Researcher: The surface this nanobody covers is a patch of strands and loops on a DUF1579 domain-containing protein from Bacteroidota.

The target sequence is: MKTMNSMRLGMMLAGMLLMTGLKPREVPFTPKRHTIPEAKRALATSIIGRWITQTTTVAKNGSPAKSIIGSDVYQWSPDGNFIVHTAYGIGDNGPFGAMEIIGYNPETGDFSSYNFNPDGTFNIDKLTISGNTWVWTGKEVRSTGTLSADRRTLTVKHEITSDGKHYEPHMNGLLTRGAEY

The starting nanobody is: QVQLVESGGGLVQAGGSLRLSCAASGRTDSIRYMGWFRQAQGKEREFVATIRRSSGSTYYTNSVKGRFTISRDDATNTVYLQMNSLKPEDTAIYYCAATASPLYGFLYDANAVRYWGQGTQVTVSS

This is the structural model for those sequences.
Amino acid sequence: MKTMNSMRLGMMLAGMLLMTGLKPREVPFTPKRHTIPEAKRALATSIIGRWITQTTTVAKNGSPAKSIIGSDVYQWSPDGNFIVHTAYGIGDNGPFGAMEIIGYNPETGDFSSYNFNPDGTFNIDKLTISGNTWVWTGKEVRSTGTLSADRRTLTVKHEITSDGKHYEPHMNGLLTRGAEY
Amino acid sequence: QVQLVESGGGLVQAGGSLRLSCAASGRTDSIRYMGWFRQAQGKEREFVATIRRSSGSTYYTNSVKGRFTISRDDATNTVYLQMNSLKPEDTAIYYCAATASPLYGFLYDANAVRYWGQGTQVTVSS
């Protein structure tokens, strides 16, 4: 059948339930938060909110540093198992947006960062949170964030590598809490 | 890792033409833009032209528009810069440059370039 198959299939299944007199099984709605230990959840919660982000290149190759401004919003998912991060910026060639999902992996005891990039590509970074330090480690980029004591600023160093062993500075981010409502 | 190898530089009289080539090898799957920057003696490295790998969209600095043309050969991961109507002020070292996905806000900024070629000298005599 054609392009509407999933919507029509869903409606036909609901119709079958009503016609047969079958009731959907009631499932207890008590979502467990056991996938994130309380200490890890408290650490991860420190990033929640709206941030105004200044991203600045590291001056090199005879060129001065340049900056762009963006916004980053972090929210817990309704079930409390993921952080949803939406990003927006205006670069030198126009506006861009991205999304990140942060989840906890109980088998490793670490977080994962699932990134949906402005050009439609996807990547996964390891995310370690210890004290006020956040480290995203990807294949070619490592980002180290330091949260201020008052939790109102997050300073990020973005580093690049060609061999996975030696890293060099690339860009810096400064995230400052936006207005609350 | 990505390696970029340029060729095609040289000495040419004003009004002449040169064609630069840059071939990319290695793990090129992260490259989104390939193009050219240039650096004249005593000046900052400046953006010249770039092409987006996925769409073929081209971007030029104003001083080269209408004189320079960037193009690509996707089968060989190679970009070309056709430089026509060359002027003495075009004299510089020309660097092949590649940018990657995580650096979306800084297309024209030399500091955001992920991979550089070794550079090739272009000298335009009057």
């Amino acid at each position: 059948m054609k392009t509407m198959n999933s919507m029509r299939l869903g409606m036909m299944l609901a119709g079958m339930l009503l016609m047969t007199g079958l009731k959907p099984r009631e499932v207890p709605f008590t979502p467990k938060r056991h996938t994130i230990p309380e200490a890890k959840r408290a650490l991860a919660t420190s990033i929640i909110g709206r941030w105004i982000t200044q991203t600045t290149t590291v001056a090199k190759n005879g060129s001065p540093a340049k900056s762009i401004i963006g916004s980053d919003v972090y929210q817990w998912s309704p079930d409390g198992n993921f952080i949803v991060h939406t990003a927006y910026g205006i670069g030198d060639n126009g506006p861009f947006g991205a999304m990140e999902i942060i989840g906890y992996n109980p088998e490793t005891g670490d977080f994962s960062s699932y990134n949906f990039n402005p050009d439609g590509t996807f990547n996964i970074d390891k995310l370690t949170i210890s004290g006020n330090t956040w480290v995203w480690t990807g294949k070619e980029v490592r980002s180290t964030g330091t949260l201020s004591a008052d939790r109102r600023t997050l300073t990020v160093k973005h580093e690049i590598t060609s061999d996975g062993k030696h890293y060099e500075p690339h860009m810096n981010g400064l995230l400052t809490r936006g207005a609350e409502y | 890792q990505v390696q970029l190898v340029e060729s095609g530089g040289g000495l040419v009289q004003a009004g002449g033409s040169l064609r630069l080539s840059c071939a990319a090898s290695g793990r090129t799957d992260s490259i989104r833009y390939m193009g050219w920057f240039r650096q004249a003696q005593g000046k900052e490295r400046e953006f010249v032209a770039t092409i987006r790998r996925s769409s073929g969209s081209t971007y030029y600095t104003n001083s080269v528009k209408g004189r320079f043309t960037i193009s690509r050969d996707d089968a060989t991961n190679t970009v070309y810069l056709q430089m026509n109507s060359l002027k003495p002020e075009d004299t510089a070292i020309y660097y092949c440059a590649a940018t990657a996905s995580p650096l979306y806000g800084f297309l024209y900024d030399a500091n955001a370039v992920r991979y550089w070629g070794q550079g090739t000298q272009v000298t335009v005599s009057s």

How do they meet?

Modeller: Mostly through CDR3. Numbering sequentially along each chain, binder F106 lies across the target's strands, the neighbouring backbone hydrogen-bonds to target D92, and binder N111 holds the target loop around K60. All structures and outcomes here are computed, not measured.

Researcher: The first trial changes the binder from R to H at position 32, in CDR1, and A to L at position 112, in CDR3. R32 forms a salt bridge with target D119, while A112 grazes target T57 and H170. What happens?

Modeller: It ranks far lower than the start, and no binding mode is reliably predicted. Histidine is shorter and mostly uncharged, so losing the salt bridge may matter, though leucine could also crowd the interface.

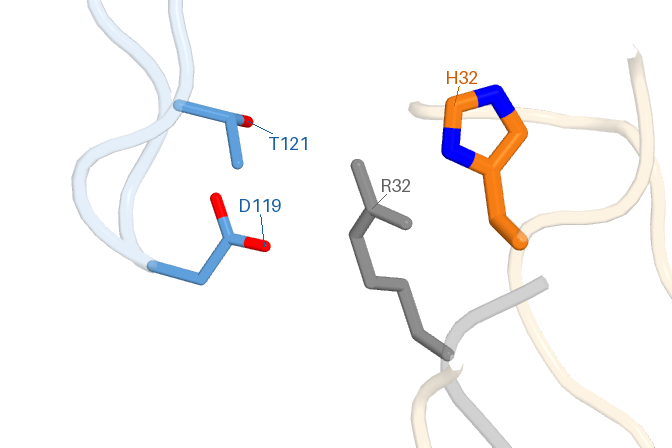
R to H at position 32 near target D119 and T121, with the old side chain gray, the new one orange and target residues blue. These views use one predicted model apiece and draw its polar contacts as dashes; the text counts only contacts that most of the models share.

Researcher: What about P to L at position 102 and L to V at position 103, both in CDR3? The proline brushes target V141 and M171, and the leucine rests on target H170.

Modeller: Predicted binding is stronger, making this the best design so far. L102 nestles against target V141, H158, H170 and M171, while V103 only skims M171. Binder D29 also gains a salt bridge to target K139. Added hydrophobic contact may help, but neither substitution is isolated.

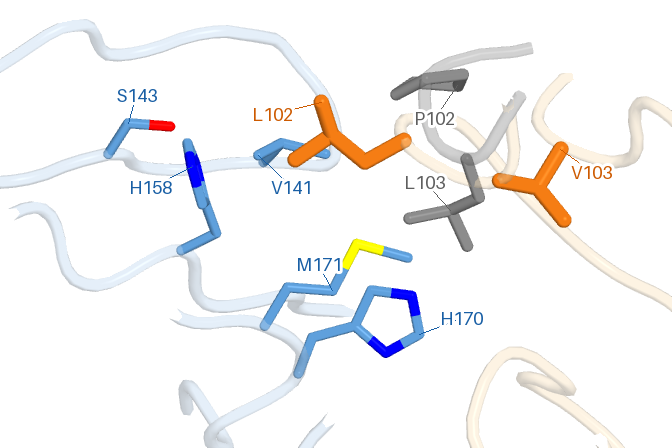
P to L at position 102 and L to V at position 103, with target V141, H158, H170 and M171.

Researcher: Building on that, take G to F at position 105 and Y to F at position 108. Both old CDR3 residues hydrogen-bond to target D92 through their backbone, and Y108 also leans on target D92 and N93.

Modeller: The pair is predicted to be deleterious and is dropped. Those contacts survive, and F105 adds target T55, I68 and F96, so the contacts don't explain the decline.

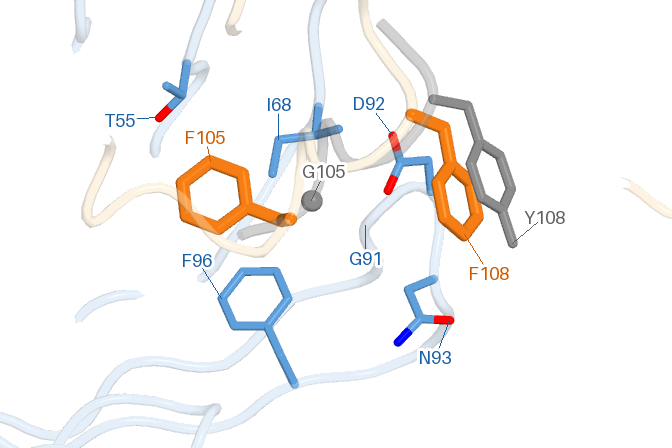
G to F at position 105 and Y to F at position 108, with target T55, I68, D92, N93 and F96.

Researcher: And L to I at position 102 with Y to N at position 108? L102 sits against target V141, H158, H170 and M171, and Y108 covers target D92 and N93.

Modeller: That is inferior by the score to the best design so far. Isoleucine keeps the same partners, while asparagine keeps D92 but loses N93. Either the altered branching or the smaller contact could be responsible.

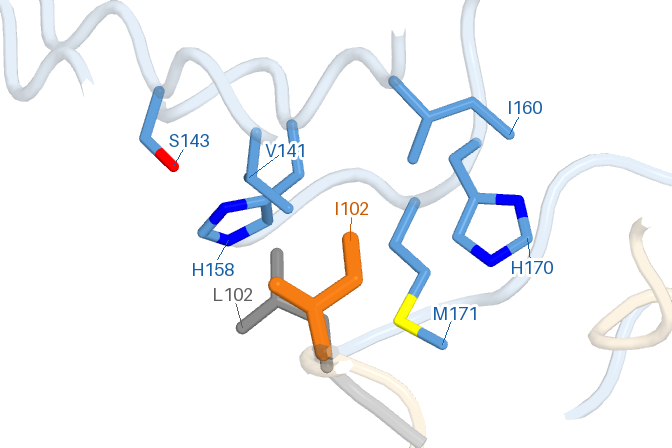
L to I at position 102, with target V141, H158, H170 and M171.

Researcher: This trial has S to N at position 101, G to D at position 105 and L to A at position 107, all in CDR3. S101 lightly touches target V141, the other two bond to target D92 through their backbone, and L107 also contacts target N93.

Modeller: Predicted affinity decreases sharply. The backbone bonds remain, but A107 loses N93, N101 makes only glancing contacts, and binder Y104 leaves target N117, P118 and D119. An aspartate near target D92 may also be repelled.

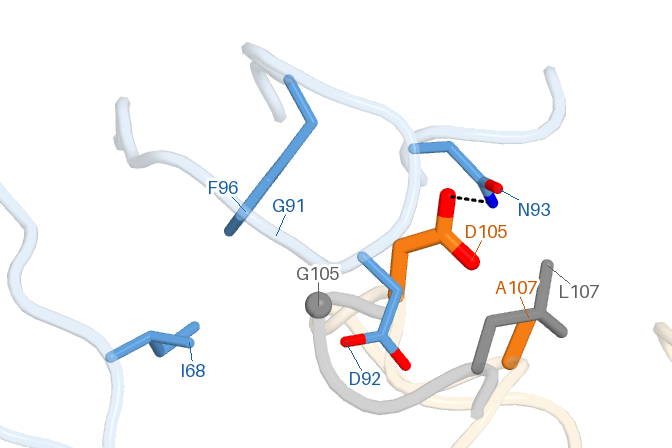
G to D at position 105 and L to A at position 107, with target D92, N93 and F96.

Researcher: How about V to L at position 103 and R to Q at position 114? V103 skims target M171. R114, late in CDR3, lies against target I160 and hydrogen-bonds to target S162.

Modeller: This ranks higher and becomes the best design so far. The restored L103 still only skims M171. Q114 keeps arginine's contacts and adds a hydrogen bond to the backbone of target T161, suggesting that a neutral amide suits this loop. Contacts shift elsewhere too: binder R27 pairs with target E140, and binder L102 leaves target V141 and M171. The credit cannot be assigned to one substitution.

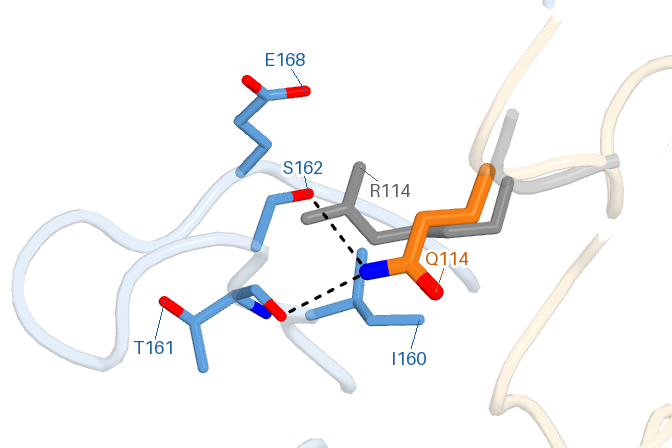
R to Q at position 114, with target I160, T161 and S162.

Researcher: From there, consider S to N at position 101, G to R at position 105 and D to S at position 109. S101 now hydrogen-bonds to target H170, and G105 to target D92. D109, also in CDR3, hydrogen-bonds to target T57 and lies against target K66.

Modeller: The combination is predicted to be strongly deleterious, with no dependable placement of the nanobody. Arginine may not fit where glycine sits, and serine gives up a negative charge beside the target's lysine.

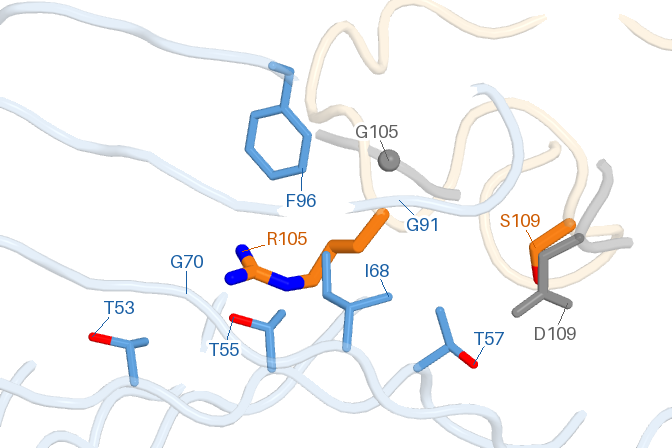
G to R at position 105 and D to S at position 109, laid onto the earlier design's pose, with target T55, T57, I68 and F96.

Researcher: What do G to F at position 105 and Y to F at position 108 do in this newer background? The old residues still bond to target D92, with Y108 against target N93.

Modeller: Predicted binding is much weaker. F105 again reaches target T55, I68 and F96, and the D92 bonds hold, but binder R27 loses target E140 and binder S54 loses target D119. Accommodating the new ring may disturb the fit elsewhere.

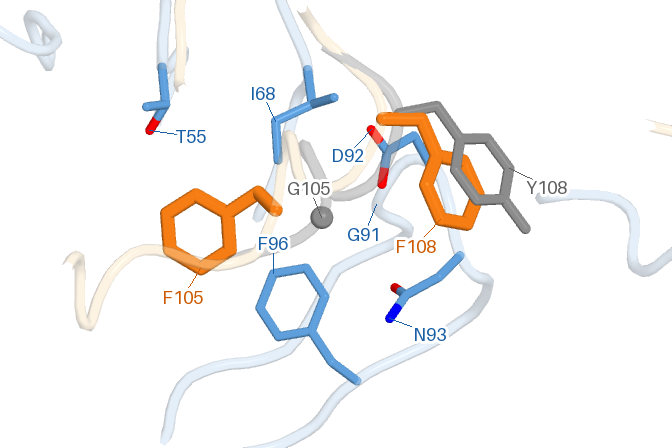
G to F at position 105 and Y to F at position 108, with target T55, I68, D92 and F96.

Researcher: Now take Y to T at position 104 with Y to F at position 108. Y104, in CDR3, rests on target F96 and P118, and Y108 on target D92 and N93.

Modeller: It ranks below the best design so far. F108 keeps tyrosine's contacts, while T104 only grazes target N93 and P118. That thinner packing or the missing hydroxyl at 108 might account for it.

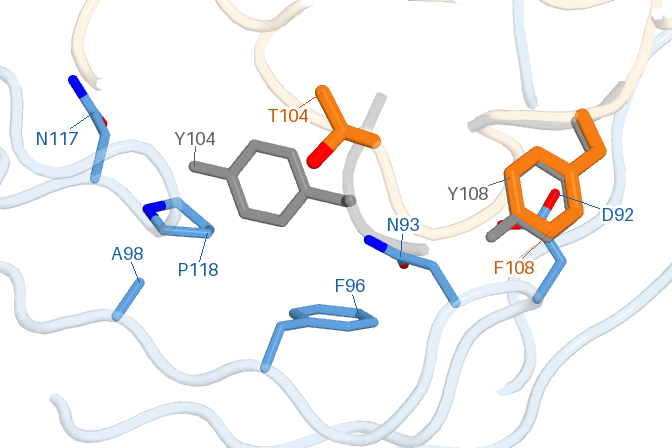
Y to T at position 104 and Y to F at position 108, with target D92, N93, F96 and P118.

Researcher: What of S to G at position 30, F to H at position 106 and V to I at position 113? S30, in CDR1, contacts target E140. F106 spans target T55, T57, K66, S67, I68 and M171, and V113, in CDR3, brushes target K60.

Modeller: There is a large decrease in predicted affinity. H106 hydrogen-bonds to the backbone of T55 but loses K66, G30 retains little contact with E140, and I113 still just brushes K60. A polar ring probably suits the patch around I68 and M171 less well, although the other substitutions may contribute.

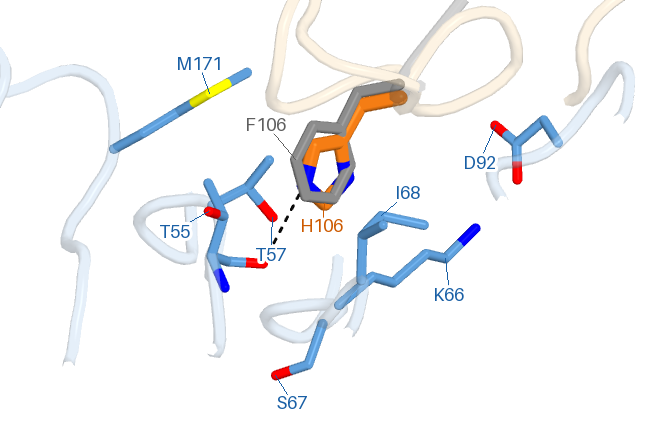
F to H at position 106, with target T55, T57, K66, I68 and M171.

Researcher: Suppose Y to T at position 104 comes with G to F at position 105. The tyrosine lies on target F96 and P118, and the glycine bonds backbone to backbone with target D92.

Modeller: By the score it is far inferior, and its position on the target is uncertain. Shrinking one residue evidently fails to compensate for enlarging its neighbour, perhaps because the loop's shape depends on glycine.

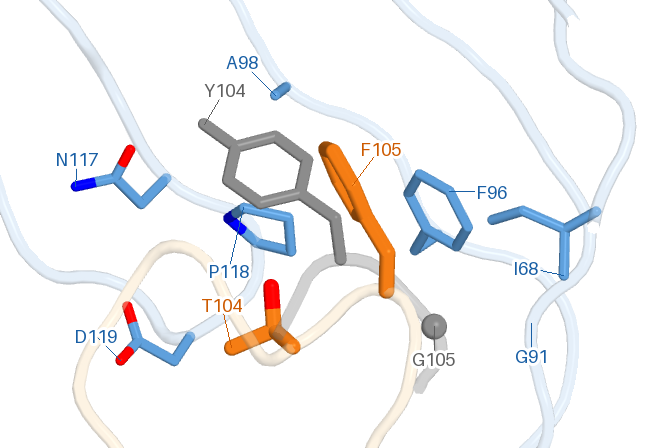
Y to T at position 104 and G to F at position 105, with target I68, F96 and P118.

Researcher: And G to A at position 105 with D to R at position 109? G105 bonds to target D92, and D109 bonds to target T57 beside target K66.

Modeller: It ranks much lower, without a trustworthy predicted complex. Reversing the charge next to K66 is a plausible cause, so this doesn't establish that alanine alone is too large.

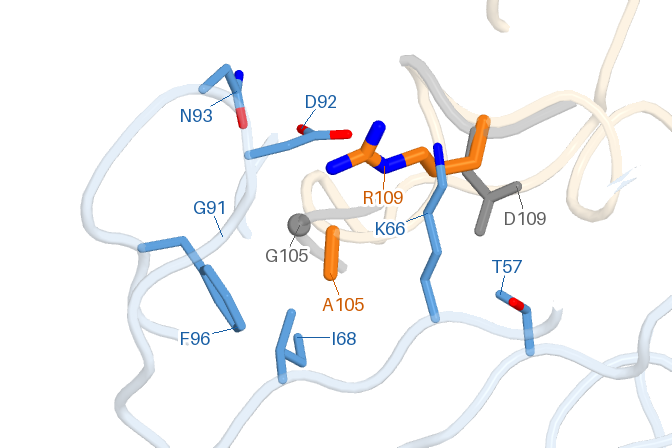
G to A at position 105 and D to R at position 109, laid onto the earlier design's pose, with target T57, K66 and D92.

Researcher: This trial pairs Y to T at position 104 with Y to Q at position 108. The first tyrosine contacts target F96 and P118, the second target D92 and N93.

Modeller: The pair is predicted to be about neutral and is not carried forward. T104 keeps P118, and Q108 loses N93 but adds a hydrogen bond to the backbone of D92. Alongside T104, glutamine thus fares better than phenylalanine, possibly thanks to that bond.

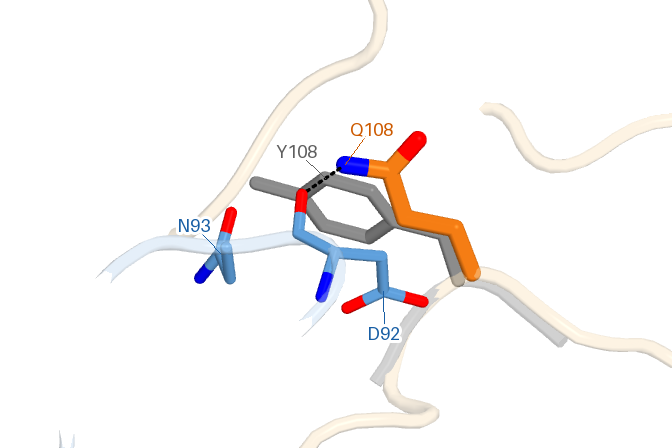
Y to Q at position 108, with target D92 and N93.

Researcher: What about L to A at position 102 and F to W at position 106? L102 now sits against target N117, while F106 covers the target strands from T55 and T57 across to K66, S67, I68 and M171.

Modeller: Predicted binding weakens, so both are left behind. A102 scarcely reaches N117, and W106, despite its size, loses K66 and S67. Phenylalanine may simply match this surface more closely.

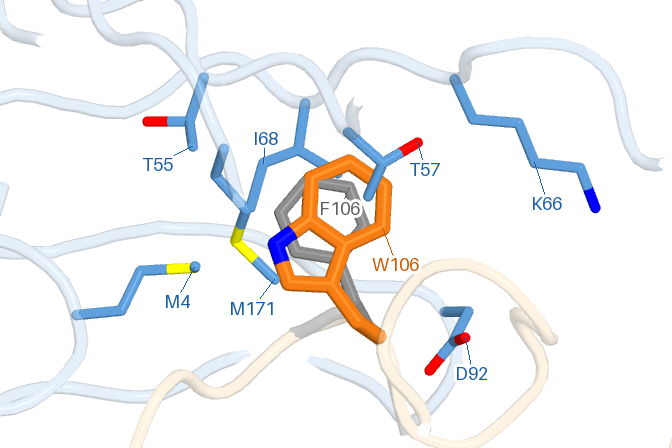
F to W at position 106, with target T55, T57, K66, I68 and M171.

Researcher: Consider L to P at position 102, Y to T at position 104 and V to Y at position 113. L102 contacts target N117, Y104 rests on target F96 and P118, and V113 grazes target K60.

Modeller: This is superior by the score, and takes over as the best design so far. T104 holds both F96 and P118, while P102 and Y113 have no persistent target contact. Binder Y59, in CDR2, gains target N93, but it does so in lower-ranking variants too. The contacts offer no clear explanation, though the restored proline might stiffen CDR3.

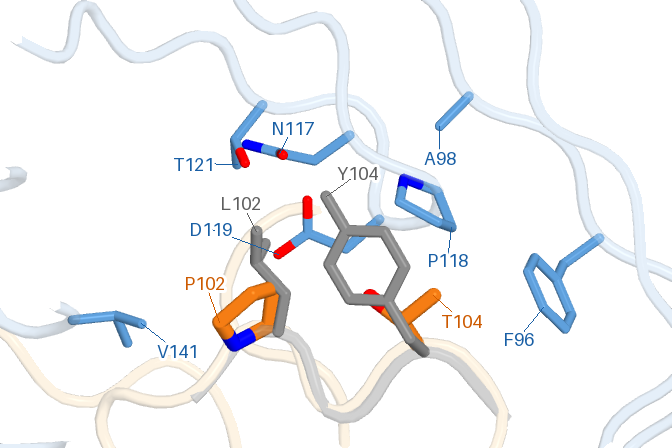
L to P at position 102 and Y to T at position 104, with target F96, N117 and P118.

Researcher: On that design, take T to N at position 99, G to F at position 105 and Q to R at position 114. T99, in CDR3, brushes target I160, and G105 bonds to target D92. Q114 lies on I160 and bonds to target T161 and S162.

Modeller: Predicted affinity decreases. N99 loses steady contact, and F105 touches target I68, F96 and P118. R114 gains a salt bridge with target E168 but gives up T161, and binder R32 loses its bond to target T121. The new contacts apparently don't offset those losses or the removal of glycine.

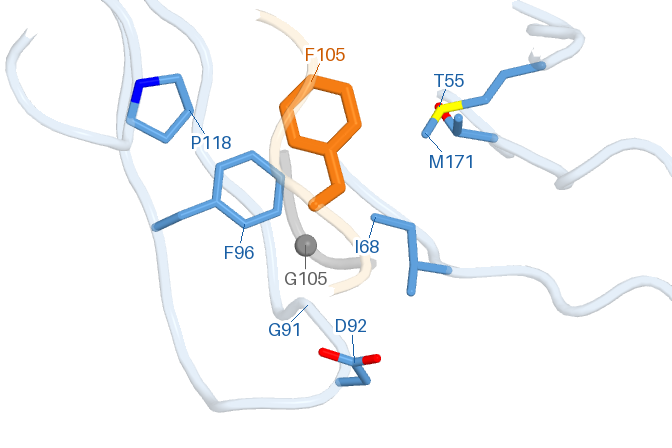
G to F at position 105, with target I68, D92, F96 and P118.

Researcher: How do N to W at position 111 and Y to R at position 115 fare? N111 lies against target V58, A59 and S63 and hydrogen-bonds to the backbone of target K60, S63 and P64. Y115, ending CDR3, rests on target S162.

Modeller: They rank far lower, and the nanobody shifts. W111 moves onto target T57, K60, H170 and M171, bonding to the backbone of H170, while R115 hardly reaches S162. Tryptophan probably cannot reproduce the small amide's hydrogen bonds into the loop.

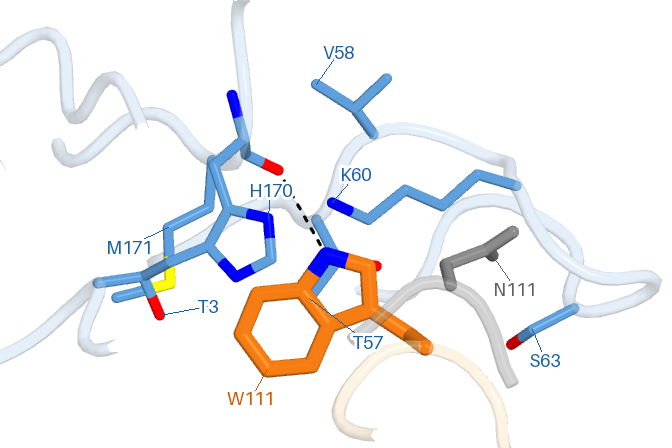
N to W at position 111, with target T57, K60, H170 and M171.

Researcher: And S to H at position 30 with N to M at position 111? S30 now just brushes target E140, and N111 bonds to the backbone of target K60, S63 and P64.

Modeller: That is predicted to be deleterious, and the nanobody again shifts. H30 meets target K139, M111 merely lies against K60, and binder D109 loses its bond to target T57. Methionine lacks the amide, which supports the idea that N111 anchors the pose.

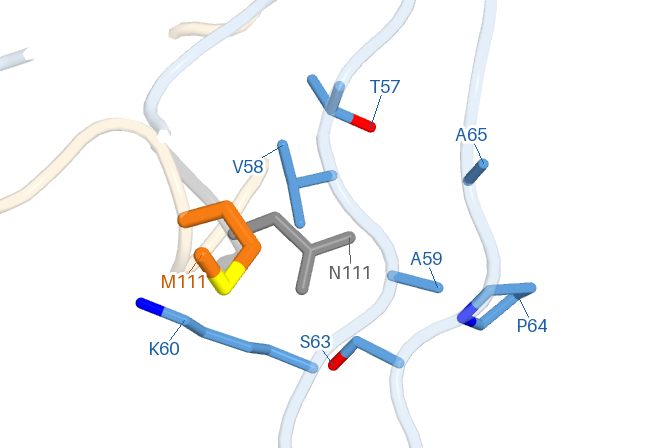
N to M at position 111, with target V58, K60, S63 and P64.

Researcher: Which design is best overall?

Modeller: It carries Y to T at position 104, V to Y at position 113 and R to Q at position 114, with positions 102 and 103 back at their starting residues. It ranks far higher than the start, and its interface is confidently predicted.

Its sequence is: QVQLVESGGGLVQAGGSLRLSCAASGRTDSIRYMGWFRQAQGKEREFVATIRRSSGSTYYTNSVKGRFTISRDDATNTVYLQMNSLKPEDTAIYYCAATASPLTGFLYDANAYQYWGQGTQVTVSS

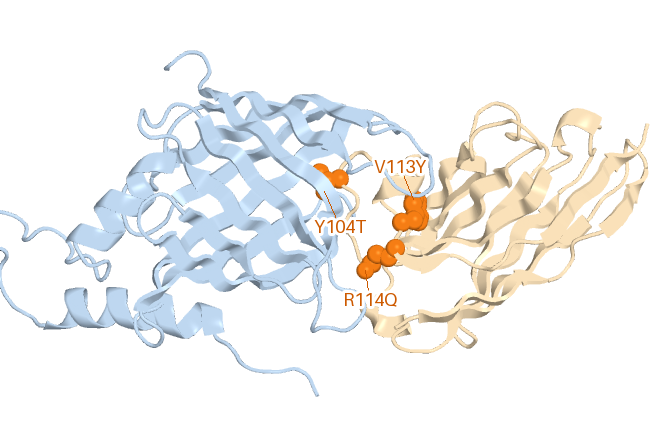
The whole final complex, with the target pale blue, the binder pale orange and side chains that differ from the start as orange spheres.

Researcher: So what does this target want from a binder?

Modeller: The predictions favor a CDR3 with glycine at 105, phenylalanine at 106 over target I68 and M171, and the backbone of 105, 107 and 108 bonded to target D92. They favor aspartate at 109 beside target T57 and K66, asparagine at 111 for the target's K60 loop, and glutamine at 114 for target T161 and S162. In CDR1, arginine at 32 pairs with target D119. Position 104 can be small, provided the surrounding residues suit it.

Designs rank lower when they replace G105, swap the ring at 106, remove the negative charge at 109 or put a large hydrophobic side chain at 111. Since substitutions always come in groups, these preferences are inferences, and extra contacts alone are a poor guide to stronger predicted binding.